Side-chain substitutions in a nanobody directed at a LuxR-type helix-turn-helix protein

A glutamine, set on a helix among largely hydrophobic neighbours, distinguishes the site examined here. It belongs to the target, an HTH luxR-type domain-containing protein from unclassified Bacteroidota, and the binder is a nanobody. All structures and outcomes below are computed predictions rather than measurements, and real binding may differ.

Target sequence: MIGKHVAEIVNLNIMSHESKPLLTQSEIIVLNLLSQGFKRSVVASKMGNSINAVNFHCKNIFRKLETDNLVTALEKARQQKIL

Starting nanobody: QVQLVESGGGLVQAGDSLRLSCAASGRIDSTGTIAWFRQAPGKEREFVAAIIWLIDRTYYADSVRGRFTISKDNAKNTVNLRMNSLKSEDTAIYYCAAGKPKGYYGELLESEVAYWGQGTQVTVSS

The two are predicted to dock like this:
């Protein structure tokens, strides 16, 4: 059976060809809700999270997209078809 | 806890459409994923489609992209799979599954499934 080895090879190739980080499911949820215009407190309520947890996700999103604010993060996310 | 019950399976002809429903009882984790898997006789169970409950984000296996549509109805606590342009290769038992990806977003892996339905048979004849 070669499925595991093929998946491992594909994963290594992806990492070597795509240096950009991928978002977690919580991060994509945060980013998606922010893109709809919800404030962070409303995002926290919808997810059942604290606002501190949402802020933590935002910091990780900005780091992974190499941005320092929501406007440019949303722009990059749309360009990369993450949104 | 969550129980999942599939319905809508049956015998159809190639080219037909069919709609599957997955009724969930209990509280669905809004940040989680509901997915469809399928297993043809003698083959491993494979991912078909998924939706993130909270944001309507969807994912499809390449073999069904453009033909199948996953959707949800929050009021009924159901997830639906509309299957168009069915082929004999789509013959399988279709399972509803609920879980949450541990890593990056995308399809749901079997190891990430917390709850399985019992399955519904779809048979596509030529």
């Amino acid at each position: 059976m070669i499925g595991k080895h093929v998946a491992e090879i594909v994963n290594l190739n992806i990492m070597s060809h795509e240096s950009k980080p991928l978002l977690t499911q919580s991060e994509i949820i945060v980013l998606n809700l922010l893109s709809q215009g919800f404030k962070r407190s409303v995002v926290a309520s919808k997810m059942g999270n604290s606002i501190n947890a949402v802020n933590f996700h935002c910091k990780n999103i900005f780091r992974k997209l190499e941005t320092d604010n929501l406007v440019t993060a949303l722009e990059k996310a749309r360009q990369q078809k993450i949104l | 806890q969550v129980q999942l019950v599939e319905s809508g399976g049956g015998l159809v002809q190639a080219g037909d459409s069919l709609r599957l429903s997955c009724a969930a009882s209990g509280r669905i984790d809004s940040t989680g994923t509901i997915a469809w898997f399928r297993q043809a006789p003698g083959k491993e169970r494979e991912f078909v489609a998924a939706i993130i409950w909270l944001i309507d984000r969807t994912y499809y296996a390449d073999s069904v992209r453009g033909r199948f549509t996953i959707s949800k109805d929050n009021a009924k606590n159901t997830v639906n799979l509309r299957m168009n342009s069915l082929k004999s290769e789509d013959t399988a038992i279709y399972y509803c599954a609920a879980g949450k990806p541990k890593g990056y977003y995308g399809e749901l892996l079997e190891s990430e499934v917390a709850y399985w339905g019992q399955g519904t048979q779809v048979t596509v004849s030529s």

Numbering runs sequentially along each chain and follows no antibody scheme. In the starting design, the target's glutamine, Gln25, forms hydrogen bonds with Thr33 and the backbone of Thr31 in the binder's CDR1, and lies against binder Ile52 and Pro101. In CDR2, Ile52, Leu54 and Ile55 cover a target surface formed by Ile29, Asn32, Leu33 and Met47. In CDR3, Tyr104 and Tyr105 meet the target loop carrying Leu22 and Leu23. Each mutant of the nanobody is made from, and compared with, the best design so far, called the incumbent.

1. Lys100Ser + Tyr104Leu, in CDR3, ranks lower than the starting design. Lys100 only grazes target Gln25, and serine finds no lasting contact. Leucine still rests on target Leu22 and Leu23, as the tyrosine does, but the binder shifts. Keeping those hydrophobic partners is evidently not enough, although either mutation could be responsible.

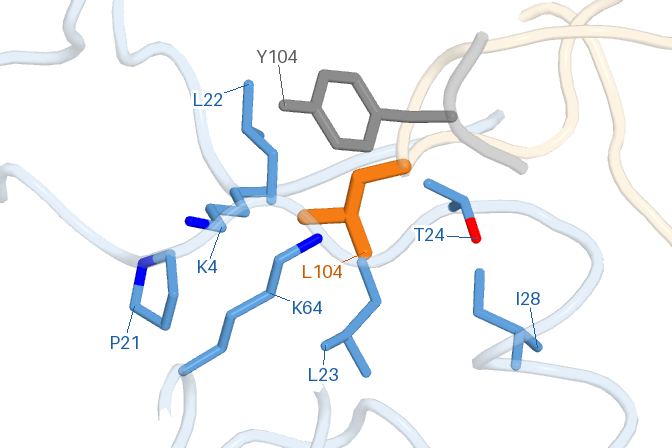
Tyr104Leu near target Leu22 and Leu23, with the old side chain in gray, the new one in orange and target residues in blue. Only one of the repeated predictions is pictured each time, with dashes for its possible hydrogen bonds; the text counts only contacts that most of the models share.

2. Leu54Tyr, in CDR2, is expected to hurt badly. The leucine lies against target Met47, whereas the mutant cannot be placed on the target with confidence. A longer, rigid ring with a polar tip may fit this nonpolar contact poorly.

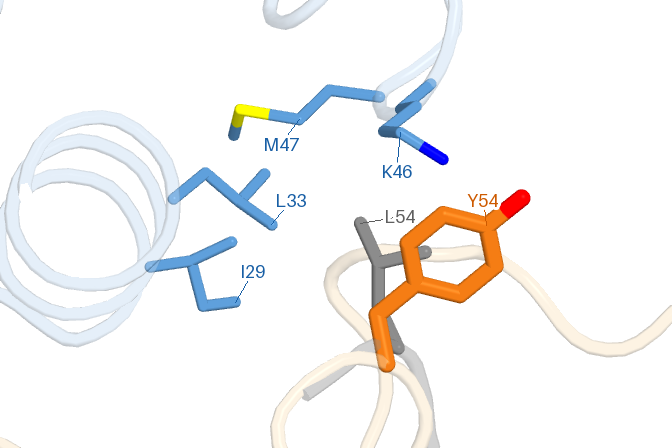
Leu54Tyr beside target Ile29, Leu33, Lys46 and Met47.

3. With Ile52Leu + Leu54Val, both in CDR2, the design ranks far worse. In the incumbent, Ile52 touches target Gln25 and Ile29 while Leu54 meets target Met47; the mutant has no reliable binding arrangement. Both replacements remain aliphatic, which suggests that branching or reach matters at one or both positions.

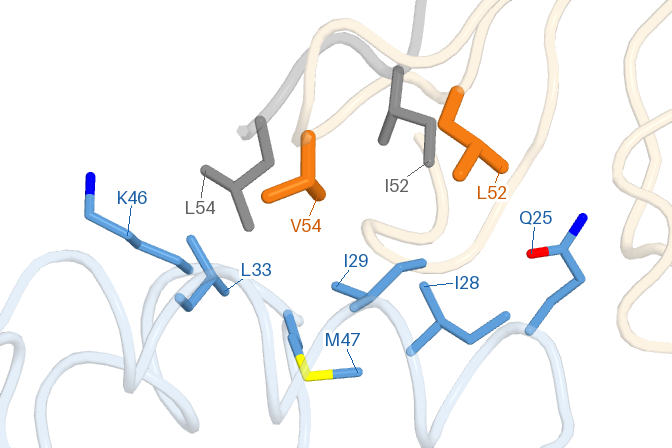
Ile52Leu + Leu54Val with target Gln25, Ile29 and Met47.

4. Arg57Trp, in CDR2, leaves the ranking about level, and the incumbent stays. Arginine's hydrogen bond to the backbone of target Ile82 gives way to packing of the indole against target Ile28 and Ile82. The added nonpolar contact may roughly repay the lost polar one.

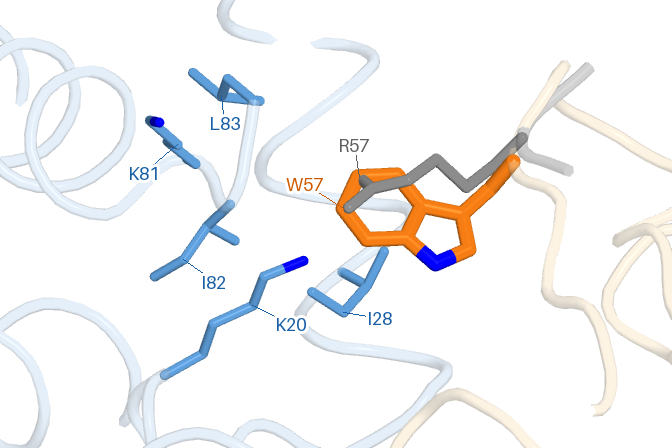
Arg57Trp near target Ile28 and Ile82.

5. The CDR2 pair Leu54Phe + Arg57Leu ranks far lower. The original residues supply packing on target Met47 and the bond to target Ile82, and without them the binder's placement is uncertain. Since the arginine has already proved replaceable, suspicion falls on the ring at 54, but leucine at 57 is not tested alone.

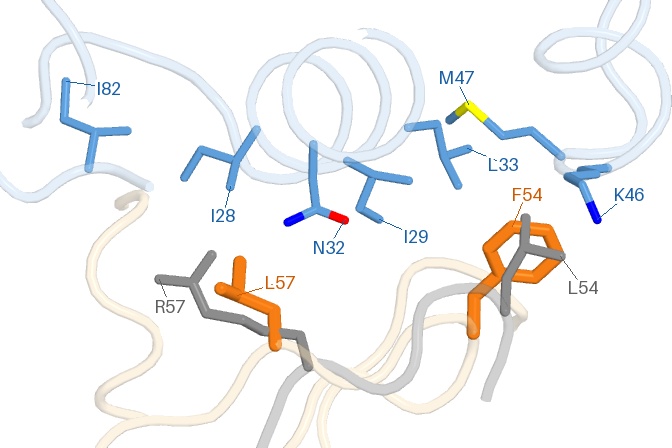
Leu54Phe + Arg57Leu with target Ile28, Met47 and Ile82.

6. Ile52Ser, in CDR2, ranks much worse. Where isoleucine covers target Gln25 and Ile29, serine scarcely reaches the glutamine, and the binder moves, bringing its Arg57 against target Ile28. A small polar side chain probably leaves this central stretch of helix poorly covered.

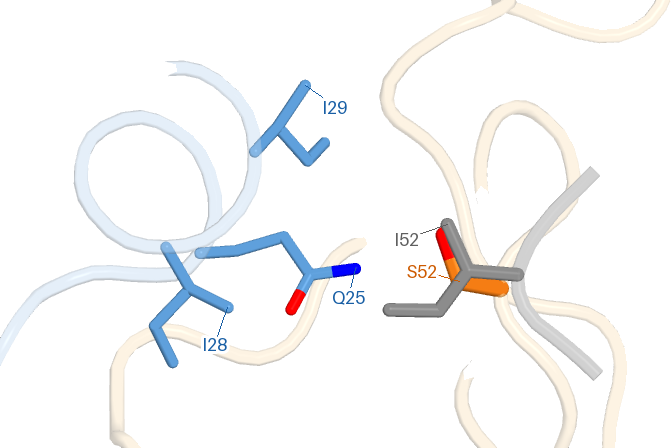
Ile52Ser facing target Gln25, Ile28 and Ile29.

7. Ile55Phe, also in CDR2, is expected to hurt severely. Isoleucine sits against Ile29, Asn32 and Leu33 on the target helix, while phenylalanine yields no dependable model of the complex. The space between these helical turns may suit a compact branched group and be too tight for a ring.

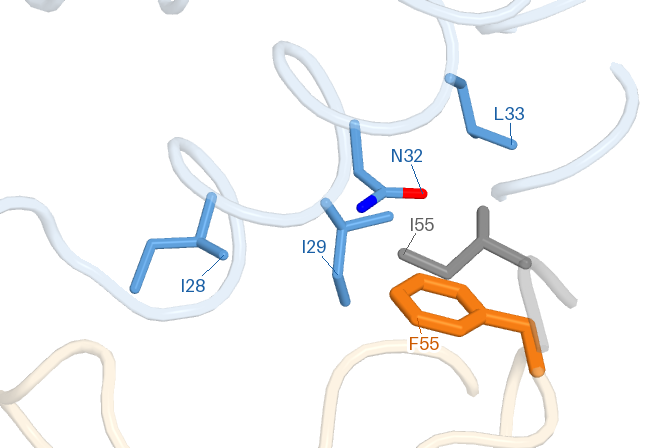
Ile55Phe beside target Ile29, Asn32 and Leu33.

8. The CDR2 mutant Ile52Met ranks lower than the incumbent. Methionine keeps isoleucine's contacts with target Gln25 and Ile29. Binder Ser30 also gains a hydrogen bond to the backbone of target Lys46, and binder Gly103 a main-chain bond with target Gln25. These contacts do not explain the decline, though a flexible chain may be costlier to hold in place than a β-branched one.

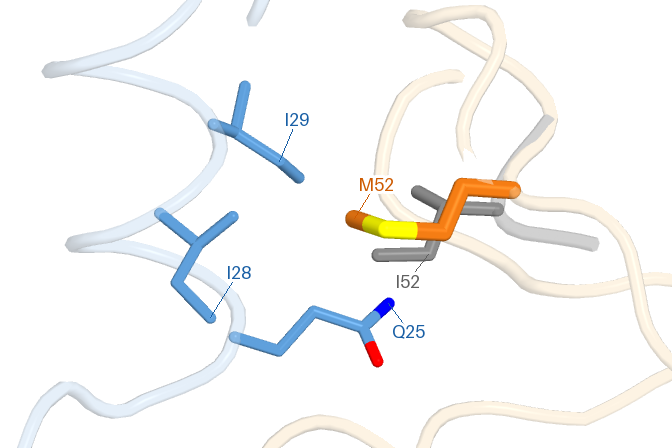
Ile52Met with target Gln25, Ile28 and Ile29.

9. Tyr105Arg, in CDR3, makes little difference to the ranking and is not kept. Tyrosine lies against target Leu23 and Ile28 and shares a backbone hydrogen bond with the former; arginine holds no stable contact. As the binder shifts, its Tyr104 takes over that bond and the Ile28 contact, and its Leu54 reaches target Ile29, which plausibly offsets the loss.

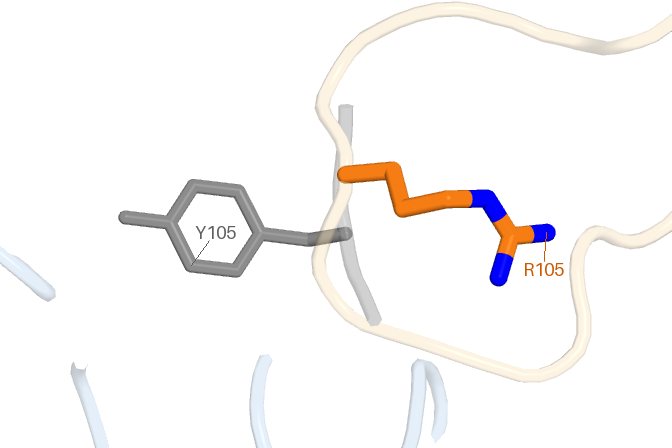
Tyr105Arg, with the earlier binder superimposed on the new pose.

10. Pro101Leu + Tyr104Lys, in CDR3, ranks far worse. Leucine preserves proline's packing on target Gln25 and adds a hydrogen bond to it through its backbone. Lysine, however, only brushes target Leu22, where tyrosine covers both Leu22 and Leu23, and the binder is displaced. Lost hydrophobic cover or the loss of proline's rigidity could account for the result.

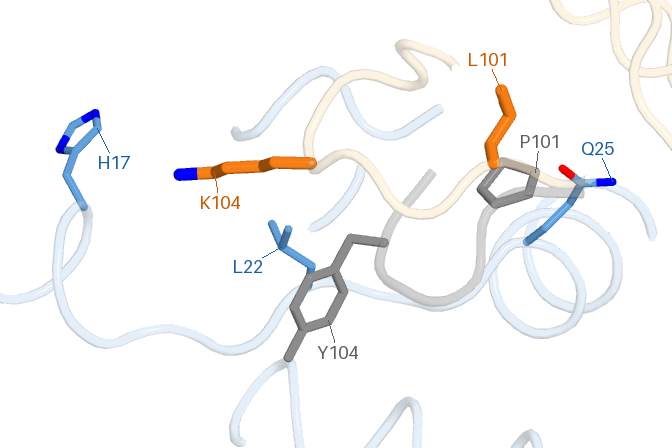
Pro101Leu + Tyr104Lys near target His17, Leu22 and Gln25, with the earlier binder overlaid on the new pose.

11. Combining CDR2 and CDR3 mutations, Leu54Phe + Tyr104Ile ranks much lower. The incumbent uses these positions to touch target Met47 on one side and target Leu22 and Leu23 on the other, and the mutant has no trustworthy placement. This agrees with earlier mutants bearing a ring at 54, without separating the two mutations.

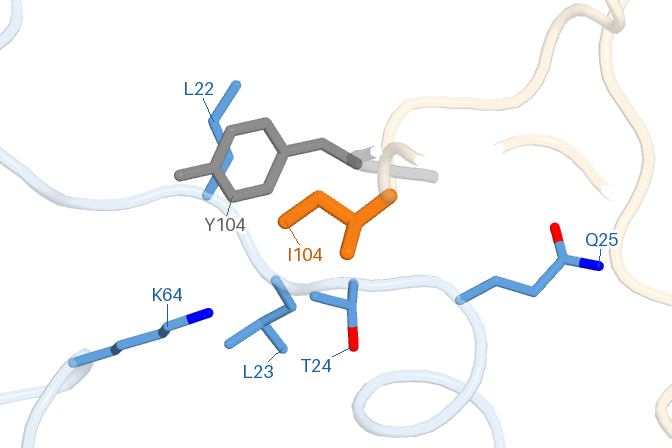
Tyr104Ile near target Leu22 and Leu23, with the mutant laid onto the earlier design's pose.

12. Tyr105His, in CDR3, ranks higher and becomes the incumbent. Histidine rests on target Pro21, giving up tyrosine's contacts with target Leu23 and Ile28. Binder Tyr104 leaves target Leu22 to take up the backbone bond with Leu23 and the packing on Ile28, and binder Lys102 gains a main-chain bond with target Gln25. Arginine at 105 prompts a similar handover without benefit, so the advantage may lie in the added bond, or in a smaller ring that keeps a contact of its own.

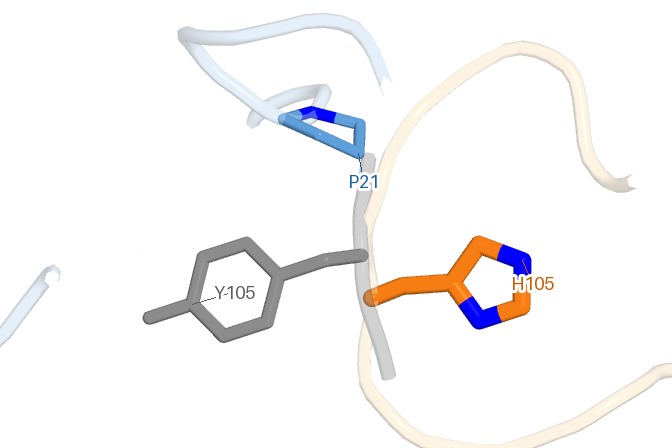
Tyr105His beside target Pro21, with the earlier binder superimposed on the new pose.

13. Ile52Trp + Arg57Met, in CDR2, is expected to hurt greatly. The incumbent's residues pack on target Gln25 and Ile29 and bond to target Ile82, but the mutant's position is too uncertain to assign contacts. An indole is probably too bulky for the space at 52, though the methionine may contribute.

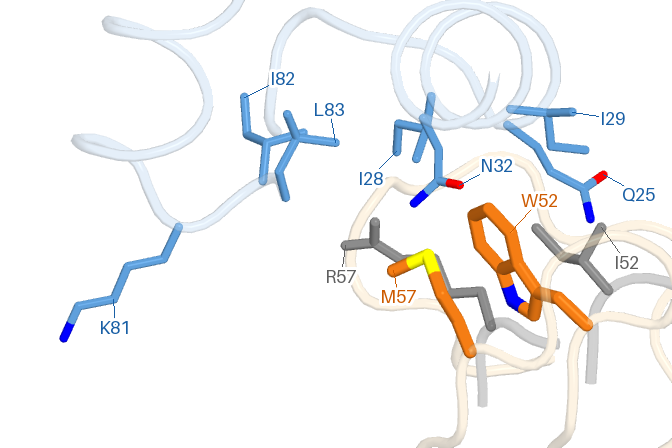
Ile52Trp + Arg57Met with target Gln25, Ile29 and Ile82.

14. Ser30Trp + Leu54Phe, spanning CDR1 and CDR2, ranks far lower. Serine lightly touches target Lys46, and tryptophan finds no steady partner. Phenylalanine retains leucine's current contacts with target Lys46 and Met47 and extends to Ile29 and Leu33. Meanwhile binder Thr31 loses target Met47, binder Ile55 loses target Leu33, and binder Lys102 loses its bond to target Gln25. The ring may gain contacts at its neighbours' expense, although its effect is not isolated.

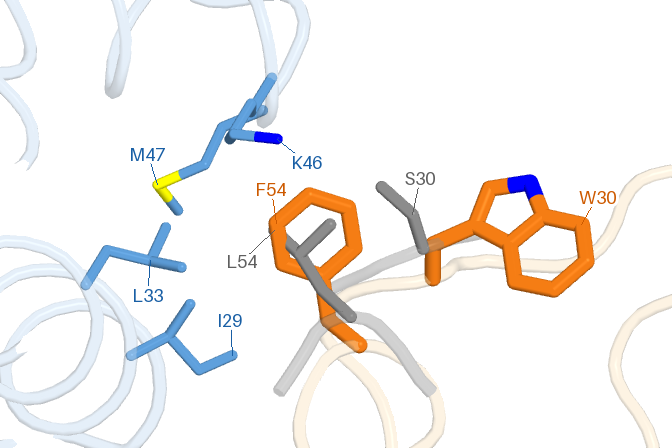
Ser30Trp + Leu54Phe beside target Ile29, Leu33, Lys46 and Met47.

15. Gly32Ile, in CDR1, ranks worse. Glycine makes marginal contact with target Gln25, and isoleucine makes none that persists. Binder Ser30 gains a hydrogen bond to the backbone of target Lys46, but the bond between binder Lys102 and target Gln25 disappears. The effect is probably indirect, with a branched residue disturbing a loop shape that glycine permits.

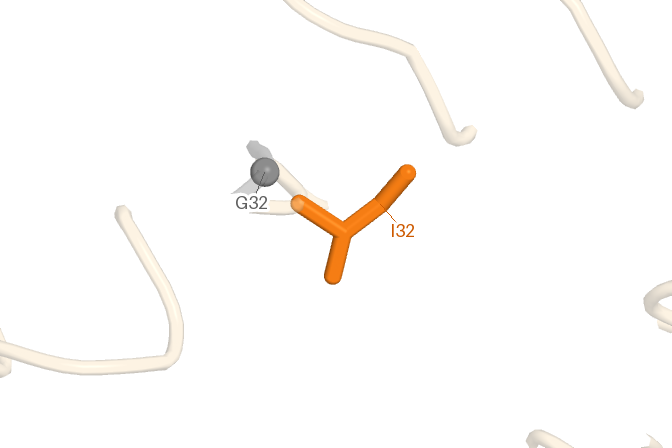
Gly32Ile, with the earlier binder overlaid on the new pose.

16. Ser30Ile + Thr33Asn, in CDR1, is expected to help, and both mutations are carried forward. Local contacts change little: residue 30 still skims target Lys46, and residue 33 still hydrogen-bonds to target Gln25. In CDR3, the main-chain bond to that glutamine passes from Lys102 to Gly103. Binder Tyr104 returns to packing on target Leu22 and Leu23, leaving the Leu23 backbone bond and the Ile28 contact to binder His105. Asparagine's amide may engage the glutamine in a way that lets CDR3 settle better, but neither mutation can be credited alone.

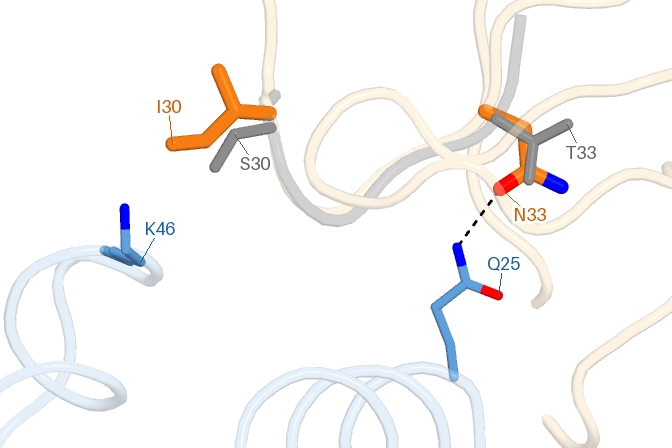
Ser30Ile + Thr33Asn with target Gln25 and Lys46.

17. Gly103Asp, in CDR3, ranks about even with the incumbent, which is retained. Aspartate lies against target Leu22, and glycine's main-chain bond with target Gln25 reverts to binder Lys102. Binder Tyr104 trades its packing on target Leu22 and Leu23 for the Leu23 backbone bond and contact with Ile28, while binder His105 stops packing on Leu23. The loop appears to have alternative arrangements of similar merit.

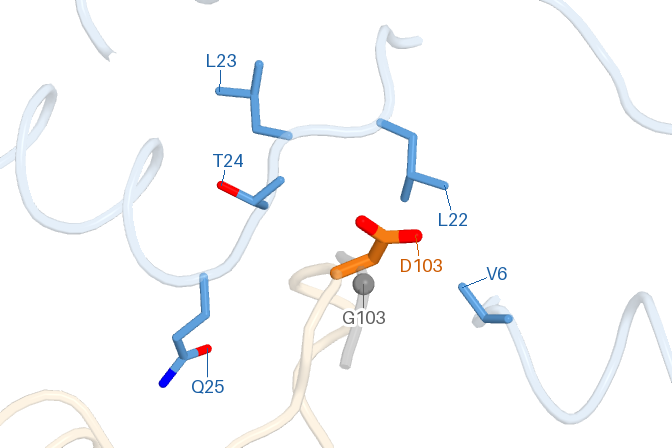
Gly103Asp near target Leu22, Leu23 and Gln25, with the earlier binder superimposed on the new pose.

The best design overall carries Ser30Ile + Thr33Asn + Tyr105His. It ranks far higher than the starting nanobody, and its interface is predicted with confidence.

Final nanobody: QVQLVESGGGLVQAGDSLRLSCAASGRIDITGNIAWFRQAPGKEREFVAAIIWLIDRTYYADSVRGRFTISKDNAKNTVNLRMNSLKSEDTAIYYCAAGKPKGYHGELLESEVAYWGQGTQVTVSS

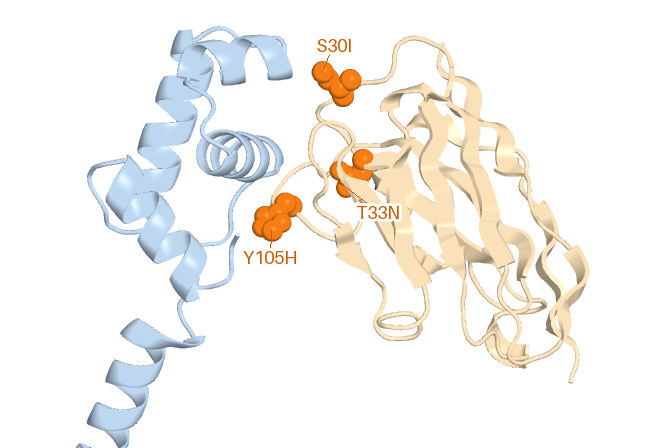
The final complex, with the target in pale blue, the binder in pale orange and the side chains of Ser30Ile + Thr33Asn + Tyr105His as orange spheres.

The predictions favor a binder that surrounds target Gln25 with both polar and nonpolar partners. Binder Asn33 and the backbones of Thr31 and Gly103 supply hydrogen bonds, while Ile52, Lys100 and Pro101 pack around the glutamine. Asparagine at 33 is supported only in combination with isoleucine at 30. Over target Ile29, Leu33 and Met47, the preference is for medium-sized aliphatic side chains in CDR2, namely Ile52, Leu54 and Ile55. Along target Leu22, Leu23 and Ile28, it is for binder Tyr104 followed by histidine, with a main-chain bond to target Leu23.

There is some predicted latitude at binder positions 57 and 103, which accept tryptophan and aspartate respectively without gain. The predictions disfavor serine or methionine at 52, aromatic rings at 54 or 55, and a bulky replacement for Gly32. Every mutant that replaces Tyr104 also ranks lower, though each carries a second mutation. On this target, keeping the fit of the aliphatic CDR2 residues is expected to matter more than adding bulk or contacts.